Mutating a minibinder against a gammaproteobacterial nucleoprotein/polynucleotide-associated enzyme

The surface covered by this binder ran from a set of strands, with exposed polar groups and a hydrophobic patch, to a helix carrying positive charges. It belonged to a nucleoprotein/polynucleotide-associated enzyme from Gammaproteobacteria, and the binder was a 67-residue helical miniprotein. All structures and outcomes here were computed, not measured, and real binding may differ.

Target sequence: MWLMSLRDELLRAGLVSSDKAKKLDSDGRKHDYQRKKGKALTPEEEAQRTQARQQAEADAAHKREQDRQLNLAREAEKQRREHIARAYQLIEAHRINDPAAEIAYNFQDGNRIRTIRVTSPQRKALAMGRLAIVRGDRREFDFALAPREIAHKLAEFVPDRVLLLHPESSDVDSDDEWGDWE

Starting binder: SEVERKRREARAALSMDPKEVTIPEAEELAGYFKAQVDKDPDNAINRQLLVLMQHFADLVFPYHESQ

Co-folded model of the target and the binder:
């Protein structure tokens, strides 16, 4: 079965090939072209040449588009790798997880509750918004305690790494109220 | 139901001044929703109430530790 219906349409548009098929006494037309001194193309040969040129132009355009897409993907991957390396350095330089921490602190990670071990001072700092929970790179579920400022830096380029940062609040303001009773 | 009642209690507590809520009330509600999350991790309301009640209880603690 002829599967190139678009190809057939291009040939018809370029050559009016049904009329030329009627005019082709097959031997006479081939014989006429064979006897010429060689630079004139038959209408069928011109159609093939036109189709080949159009196909080459289409192939070149497709190649240029493929090259553009490859360059974009390469730049995106480079940026992604740079962001991962920068995040790793920030988190590892500033994480303050304590191996002796025993308090289980619950937080949301997507559609799940996860738990991180914190000390009592860290629990208070989390509540006051002075510490954040961020996703590190040591393992699939690596949770790091890091200062609020580090979470803000991460949010600039890898916001998905910031898992919890409460609004900043102040028990210091509550302590100031105690003096008002005098 | 009990779950709906506990959710109403949690919402009521969250509307109060932290100085007026007792630590046992806040911790009981947080513990309740932790248990619900353990039974049904996919329930978003229970996850949200757990995190909110835990945070609320943490804000209440300073007023009771000094006693």
């Amino acid at each position: 079965m002829w599967l190139m219906s678009l190809r057939d349409e291009l040939l018809r548009a370029g050559l009016v090939s049904s009329d030329k098929a009627k005019k082709l006494d097959s031997d006479g037309r081939k014989h006429d072209y064979q006897r010429k001194k060689g630079k004139a193309l038959t209408p069928e040969e011109e159609a093939q040449r036109t189709q080949a040129r159009q196909q080459a132009e289409a192939d070149a355009a497709h190649k240029r588009e493929q090259d553009r897409q490859l360059n974009l993907a390469r730049e995106a991957e480079k940026q992604r790798r740079e962001h991962i390396a920068r995040a790793y350095q920030l988190i590892e330089a500033h994480r303050i997880n304590d191996p002796a921490a025993e308090i289980a602190y619950n937080f949301q990670d997507g559609n799940r509750i996860r738990t991180i071990r914190v000390t009592s001072p860290q629990r208070k700092a989390l509540a006051m918004g002075r510490l954040a929970i961020v996703r590190g790179d040591r393992r699939e579920f690596d949770f790091a305690l890091a200062p609020r400022e580090i979470a803000h830096k991460l949010a600039e380029f890898v916001p998905d790494r910031v898992l919890l940062l409460h609004p900043e609040s102040s028990d210091v303001d509550s302590d100031d109220e105690w003096g008002d009773w005098e | 139901s009990e779950v709906e009642r506990k959710r109403r209690e949690a919402r009521a507590a969250l509307s109060m001044d932290p100085k007026e809520v007792t630590i046992p009330e806040a911790e009981e509600l947080a513990g309740y929703f932790k248990a619900q999350v353990d039974k049904d991790p996919d329930n978003a309301i229970n996850r949200q109430l757990l995190v909110l009640m835990q945070h609320f209880a943490d804000l209440v603690f300073p007023y009771h530790e000094s006693q």

Initially, binder helix 3 made most of the contacts, running from target Asn111 and Ile113 past Asn106 to Arg123 and Ala127. Each step mutated the working design, meaning the best binder up to that point.

1. Ile23Val changed a helix 2 residue with no stable target contact. Predicted affinity increased, and the mutation was kept. Val23 made no stable contact either, while the binder shifted and its Phe61 stopped resting on target Arg123. These contacts did not explain the gain.

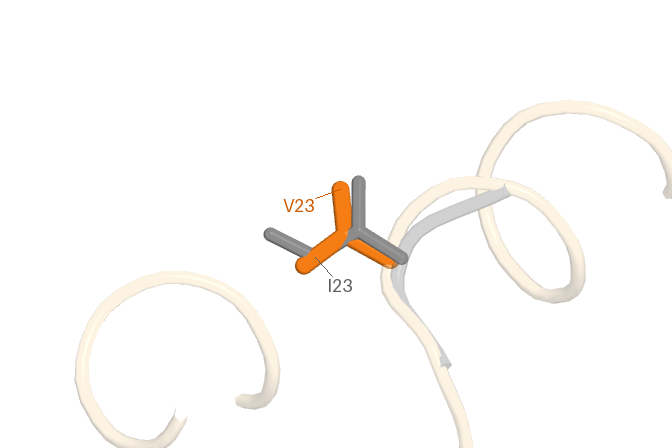
Ile23Val, with the old binder overlaid on the new pose: old side chain gray, new one orange, and no target residue (blue in other close-ups) near enough to draw. Dashes in these pictures mark polar contacts in a single prediction; a bond that most other predictions lack is treated as absent in the text.

2. Arg11Gln/Phe56His replaced residues in helices 1 and 3 that lay against target Trp181 and Trp178, respectively. The variant was predicted to bind much less readily and was dropped. It had no reliable placement on the target. Poorer packing against the tryptophans may have contributed, but neither mutation was tried alone.

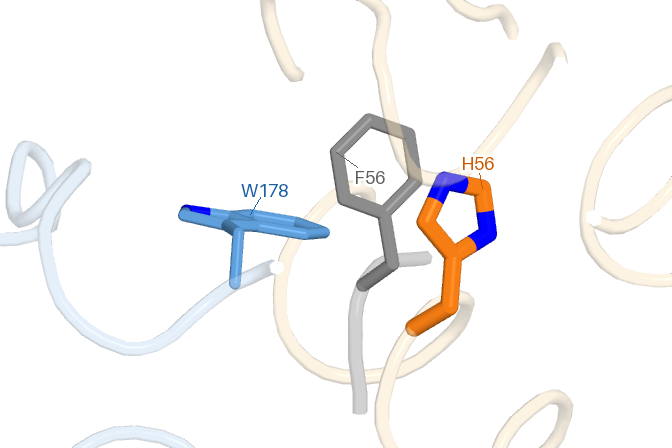
Phe56His beside target Trp178.

3. Asp17Glu/Pro18Leu altered neighboring loop residues, neither in lasting contact with the target. Relative to the working design, the pair sharply lowered modelled affinity. The binding geometry became uncertain, perhaps because the loop depended on proline's rigidity or aspartate's shorter reach.

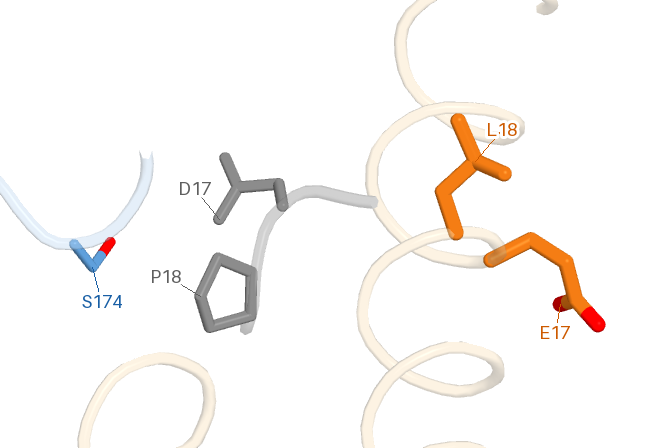
Asp17Glu/Pro18Leu overlaid on the earlier pose, with target Ser174.

4. Leu59Met replaced a helix 3 leucine nestled against target Ala127 and Trp178. The prediction put it far behind the working design. No dependable pose emerged; flexible methionine may have filled this spot less well than compact, branched leucine.

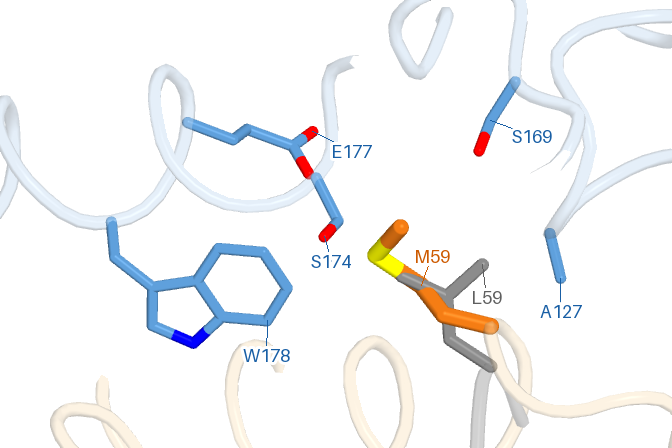
Leu59Met overlaid on the earlier pose, with target Ala127, Ser169, Ser174, Glu177 and Trp178.

5. Asp17Glu alone lengthened a loop side chain that had no regular target partner. The computed interface was much worse than the working design's. Glu17 sat near target Asp173, the binder shifted, and its Val51 lost contact with target Gln108. Repulsion between the acids plausibly hurt in this particular pose.

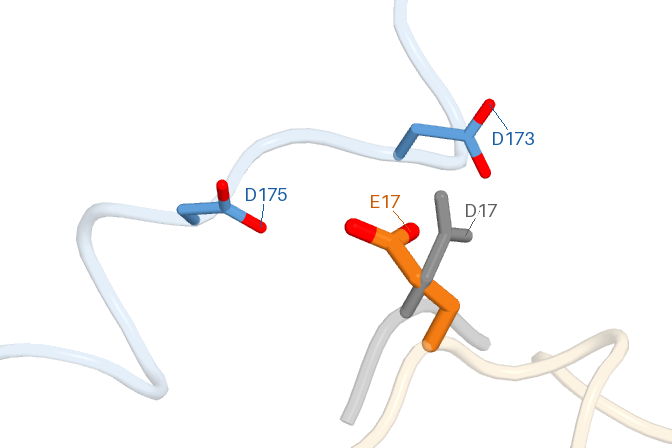
Asp17Glu with target Asp173 and Asp175.

6. Leu59Tyr put an aromatic ring where leucine had touched target Ala127 and Trp178. The swap severely impaired predicted binding, leaving no trustworthy pose. Together with the methionine result, this suggested that leucine's size and shape mattered.

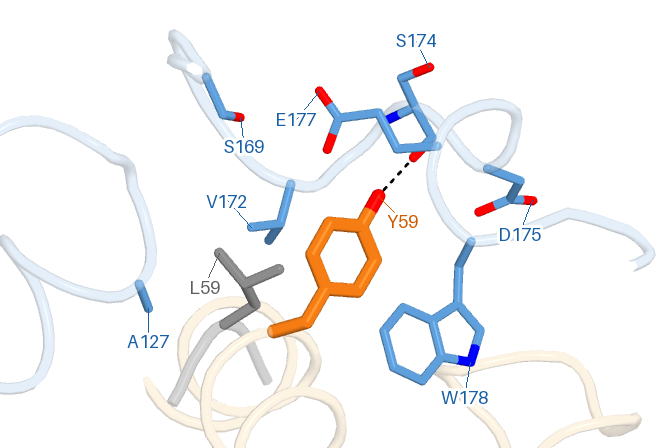
Leu59Tyr among target residues including Ala127, Val172 and Trp178.

7. Pro18Leu/Ile45Glu changed a loop residue and a helix 3 residue, both without persistent target contacts. Predicted affinity fell steeply, and the binder could not be placed with confidence. Losing a rigid proline or a hydrophobic isoleucine might have unsettled its fold. Both variants containing Pro18Leu fared badly, but each carried another mutation.

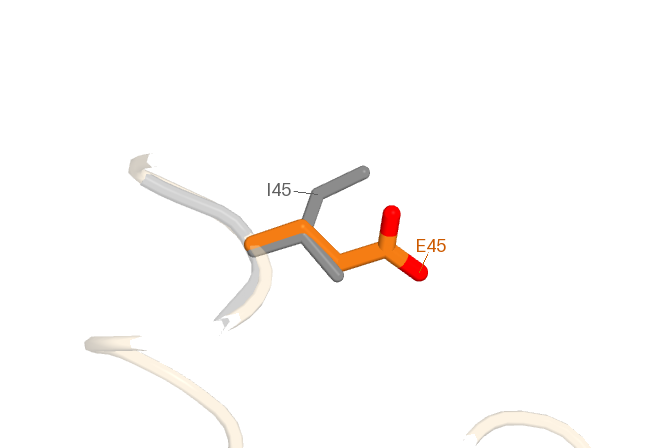
Ile45Glu overlaid on the earlier pose, with no target residue near enough to draw.

8. Asp17Glu/Pro62Ile combined the loop mutation with replacement of a helix 3 proline; neither old residue consistently touched the target. The variant was predicted to bind much more readily, and both mutations joined the working design. Ile62 settled against target Lys124, Glu17 had no stable partner, and binder Val51 loosened from target Gln108. Since Asp17Glu alone had hurt, Pro62Ile probably drove the gain. Isoleucine could cover the hydrocarbon part of the lysine and supply the helical backbone hydrogen bond that proline cannot donate.

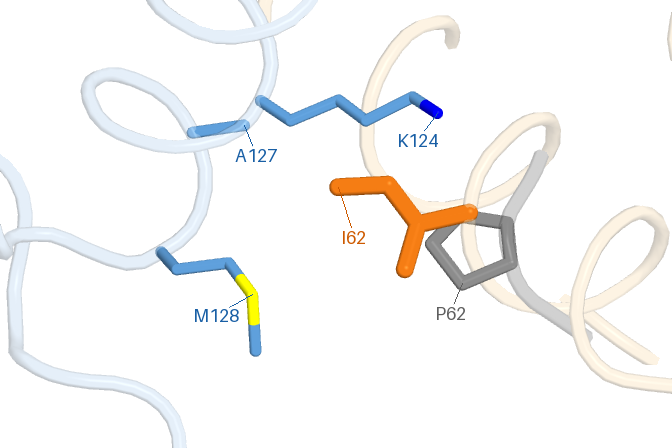
Pro62Ile with target Lys124, Ala127 and Met128.

9. Glu9Leu/Phe61Arg replaced a helix 1 glutamate without a stable target partner and a helix 3 phenylalanine that grazed target Arg123 and Lys124. Against the new working design, modelled affinity was far lower. The binder took a different pose, with Leu9 brushing target Trp181 and Arg61 making no lasting contact. The positive target helix may have repelled the arginine, although Glu9Leu could also have been responsible.

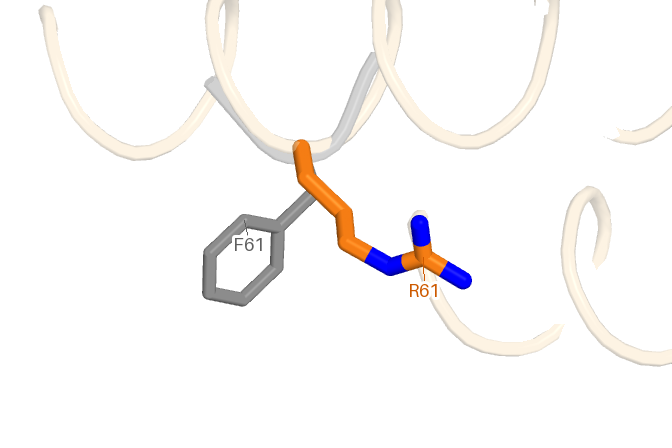
Phe61Arg, with the old binder overlaid on the new pose and no target residue near enough to draw.

10. Phe61Val removed the ring that skimmed target Arg123 and Lys124. It came out about level with the working design in the prediction and was not kept. Val61 had no stable target contact, while binder His55 gained hydrogen bonds to target His166 and the Ala127 backbone. Either the ring contributed little or these bonds compensated.

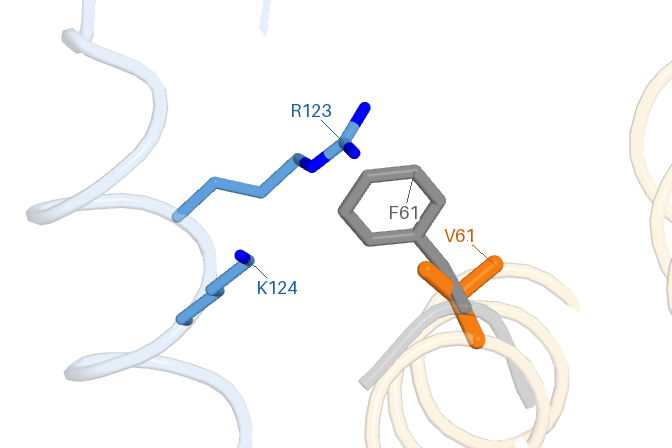
Phe61Val with target Arg123 and Lys124.

11. Gln54Ile replaced a helix 3 glutamine that lay against target Tyr105 and Asn106 and hydrogen-bonded to the latter's backbone and side chain. The computed interface was much poorer. Ile54 touched target Asn106 and Ile113, but its side chain could not hydrogen-bond. The shifted binder gained contacts with target Tyr105 and Trp181, yet its Val37, Asp42 and Arg47 lost, respectively, packing with target Ile113, a salt bridge to Arg112 and a hydrogen bond to Asn111. Glutamine had probably held the helix in register.

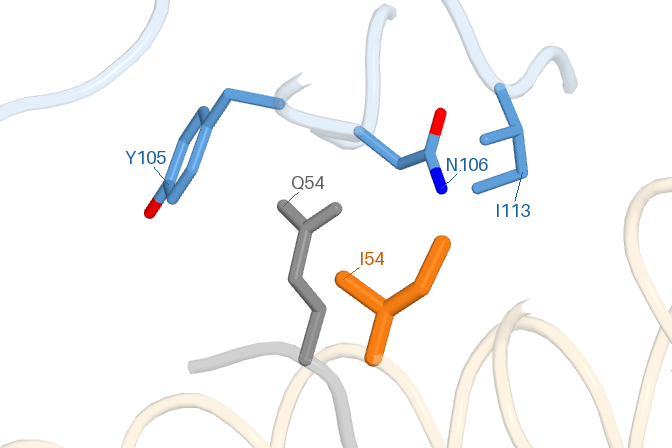
Gln54Ile with target Tyr105, Asn106 and Ile113.

12. Glu65Val replaced a glutamate near the end of helix 3 that formed a salt bridge with target Lys124. The swap left predicted binding essentially unaltered and was not adopted. Val65 had no lasting partner, the pose shifted, and binder His55 gained a hydrogen bond to the target Ala127 backbone. The salt bridge appeared dispensable here.

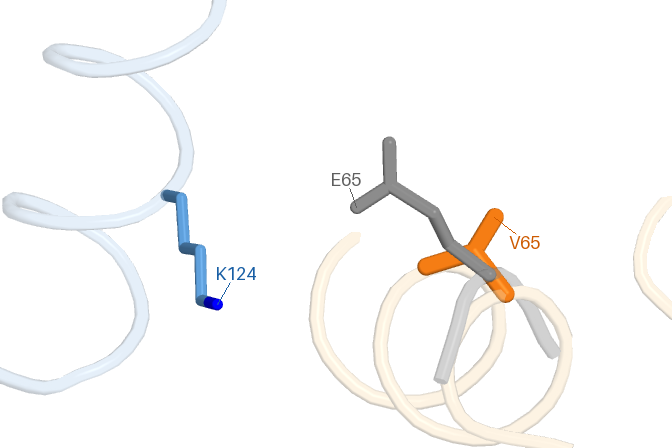
Glu65Val with target Lys124.

13. Phe61Tyr/Ile62Glu changed both the ring at the edge of target Arg123 and Lys124 and the isoleucine resting on Lys124. Predicted affinity decreased greatly, with no reliable pose. Glutamate might seem a natural partner for lysine, but losing hydrophobic packing could have outweighed any attraction. The tyrosine's share remained unknown.

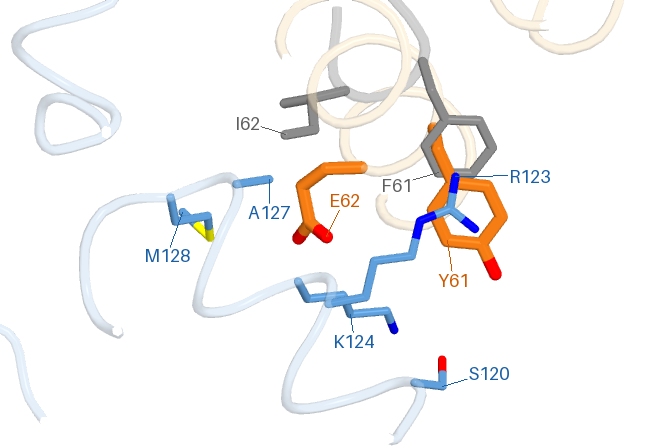
Phe61Tyr/Ile62Glu with target Ser120, Arg123, Lys124, Ala127 and Met128.

14. Glu65Leu again replaced the glutamate paired with target Lys124. This binder was expected to bind far less readily, and its placement was uncertain. Valine had removed the same charge without penalty, so the lost salt bridge alone did not explain the result.

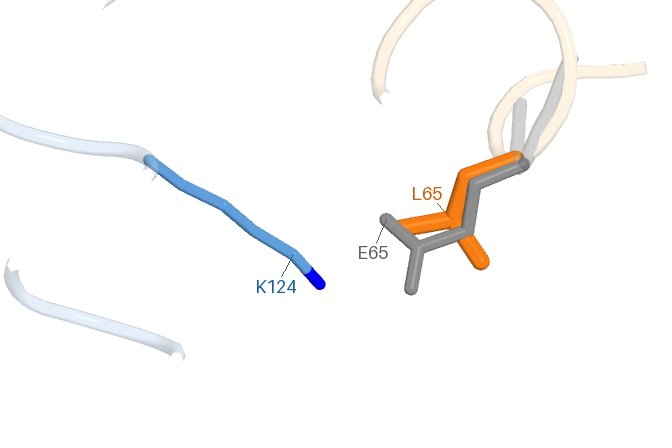
Glu65Leu overlaid on the earlier pose, with target Lys124.

15. Gln54Phe substituted a ring for the amide that hydrogen-bonded to target Asn106. Modelled affinity dropped far below the working design's. Phe54 still lay against target Tyr105 and Asn106, but its hydrogen bonds were gone, the pose shifted, and binder Leu50 left Asn106. As with isoleucine, packing apparently could not replace polar pairing.

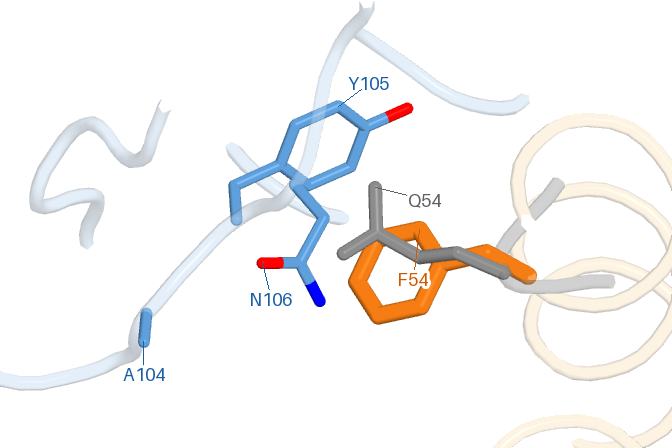
Gln54Phe with target Ala104, Tyr105 and Asn106.

16. Val51Thr/Gln54Asn altered a helix 3 valine lightly touching target Gln108 and Ile113, and shortened the glutamine bonded to target Asn106. The pair was predicted to trail the working design badly, and gave no convincing pose. Asparagine may have been too short to reach its partner, though threonine's added polarity could also have hurt.

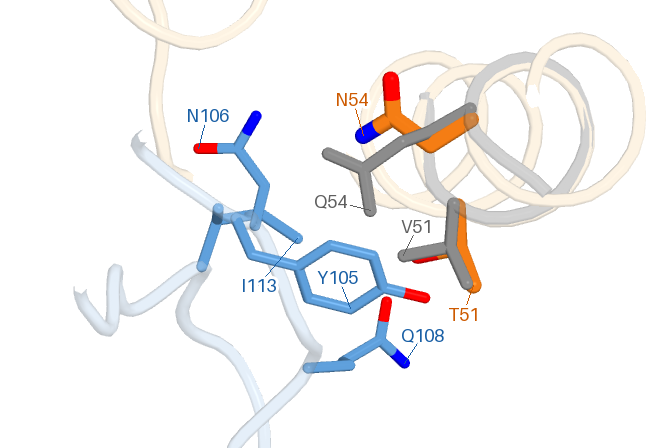
Val51Thr/Gln54Asn overlaid on the earlier pose, with target Tyr105, Asn106, Gln108 and Ile113.

17. Arg47Gln replaced a helix 3 arginine that stretched along target Asn111, Arg112 and Ile113 and hydrogen-bonded to the Asn111 backbone. The computed interface was about equal to the working design's, so arginine stayed. Gln47 kept the backbone bond and the Arg112 and Ile113 contacts, and added a hydrogen bond to target Gln108. Binder Pro41 and Val51 also settled against target Arg112 and Gln108, respectively. A long hydrogen-bond donor seemed sufficient, even without a charge.

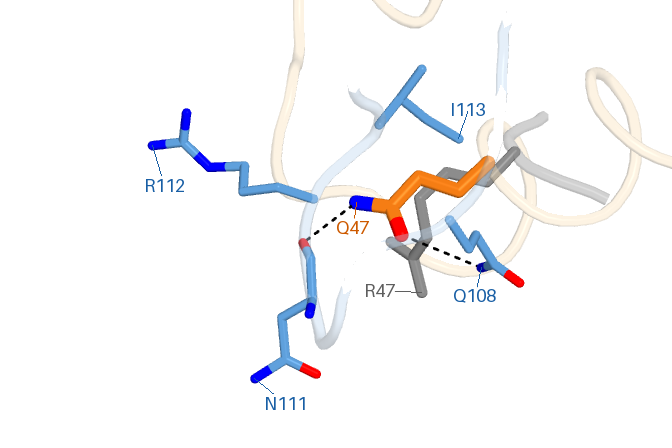
Arg47Gln with target Gln108, Asn111, Arg112 and Ile113.

The best design overall came from step 8, carried Asp17Glu/Ile23Val/Pro62Ile, and was predicted to bind far better than the starting binder.

Final binder: SEVERKRREARAALSMEPKEVTVPEAEELAGYFKAQVDKDPDNAINRQLLVLMQHFADLVFIYHESQ

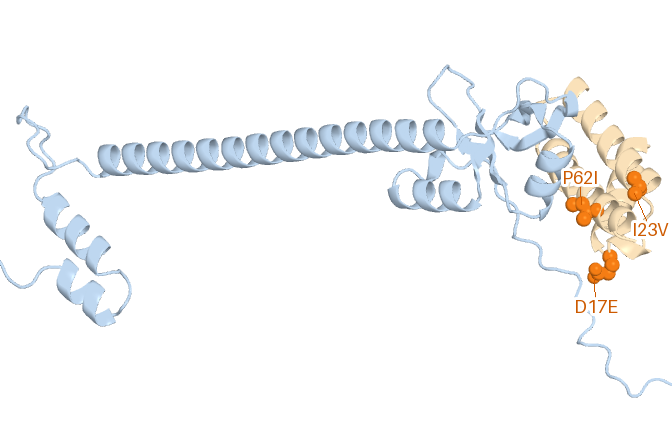
The final complex, with the target pale blue, the binder pale orange and the side chains changed by Asp17Glu/Ile23Val/Pro62Ile as orange spheres.

Along the target's strands and adjoining loop, the predictions favored glutamine at binder position 54, hydrogen-bonded to target Asn106, and arginine or glutamine at 47 to reach the target Asn111 backbone. Around these, binder Val37 and Leu50 covered target Ile113, binder Lys34 touched Asn106, and binder Asp42 paired with Arg112, although those positions were never varied.

At the target's helix, the predictions favored branched hydrophobic side chains: binder Leu59 against Ala127 and binder Ile62 against Lys124. Binder His55 and Asp58, also never varied, added contacts with Ala127 and Arg123, respectively. Positions 61 and 65 tolerated valine, and Val23 helped for no evident reason. The predictions argued against hydrophobic replacements at 54, methionine or tyrosine at 59, leucine at 65, and Asp17Glu without Pro62Ile. Less certainly, because the mutations came in pairs, they discouraged charges at 61 and 62 and changes to binder Arg11, Pro18 and Phe56.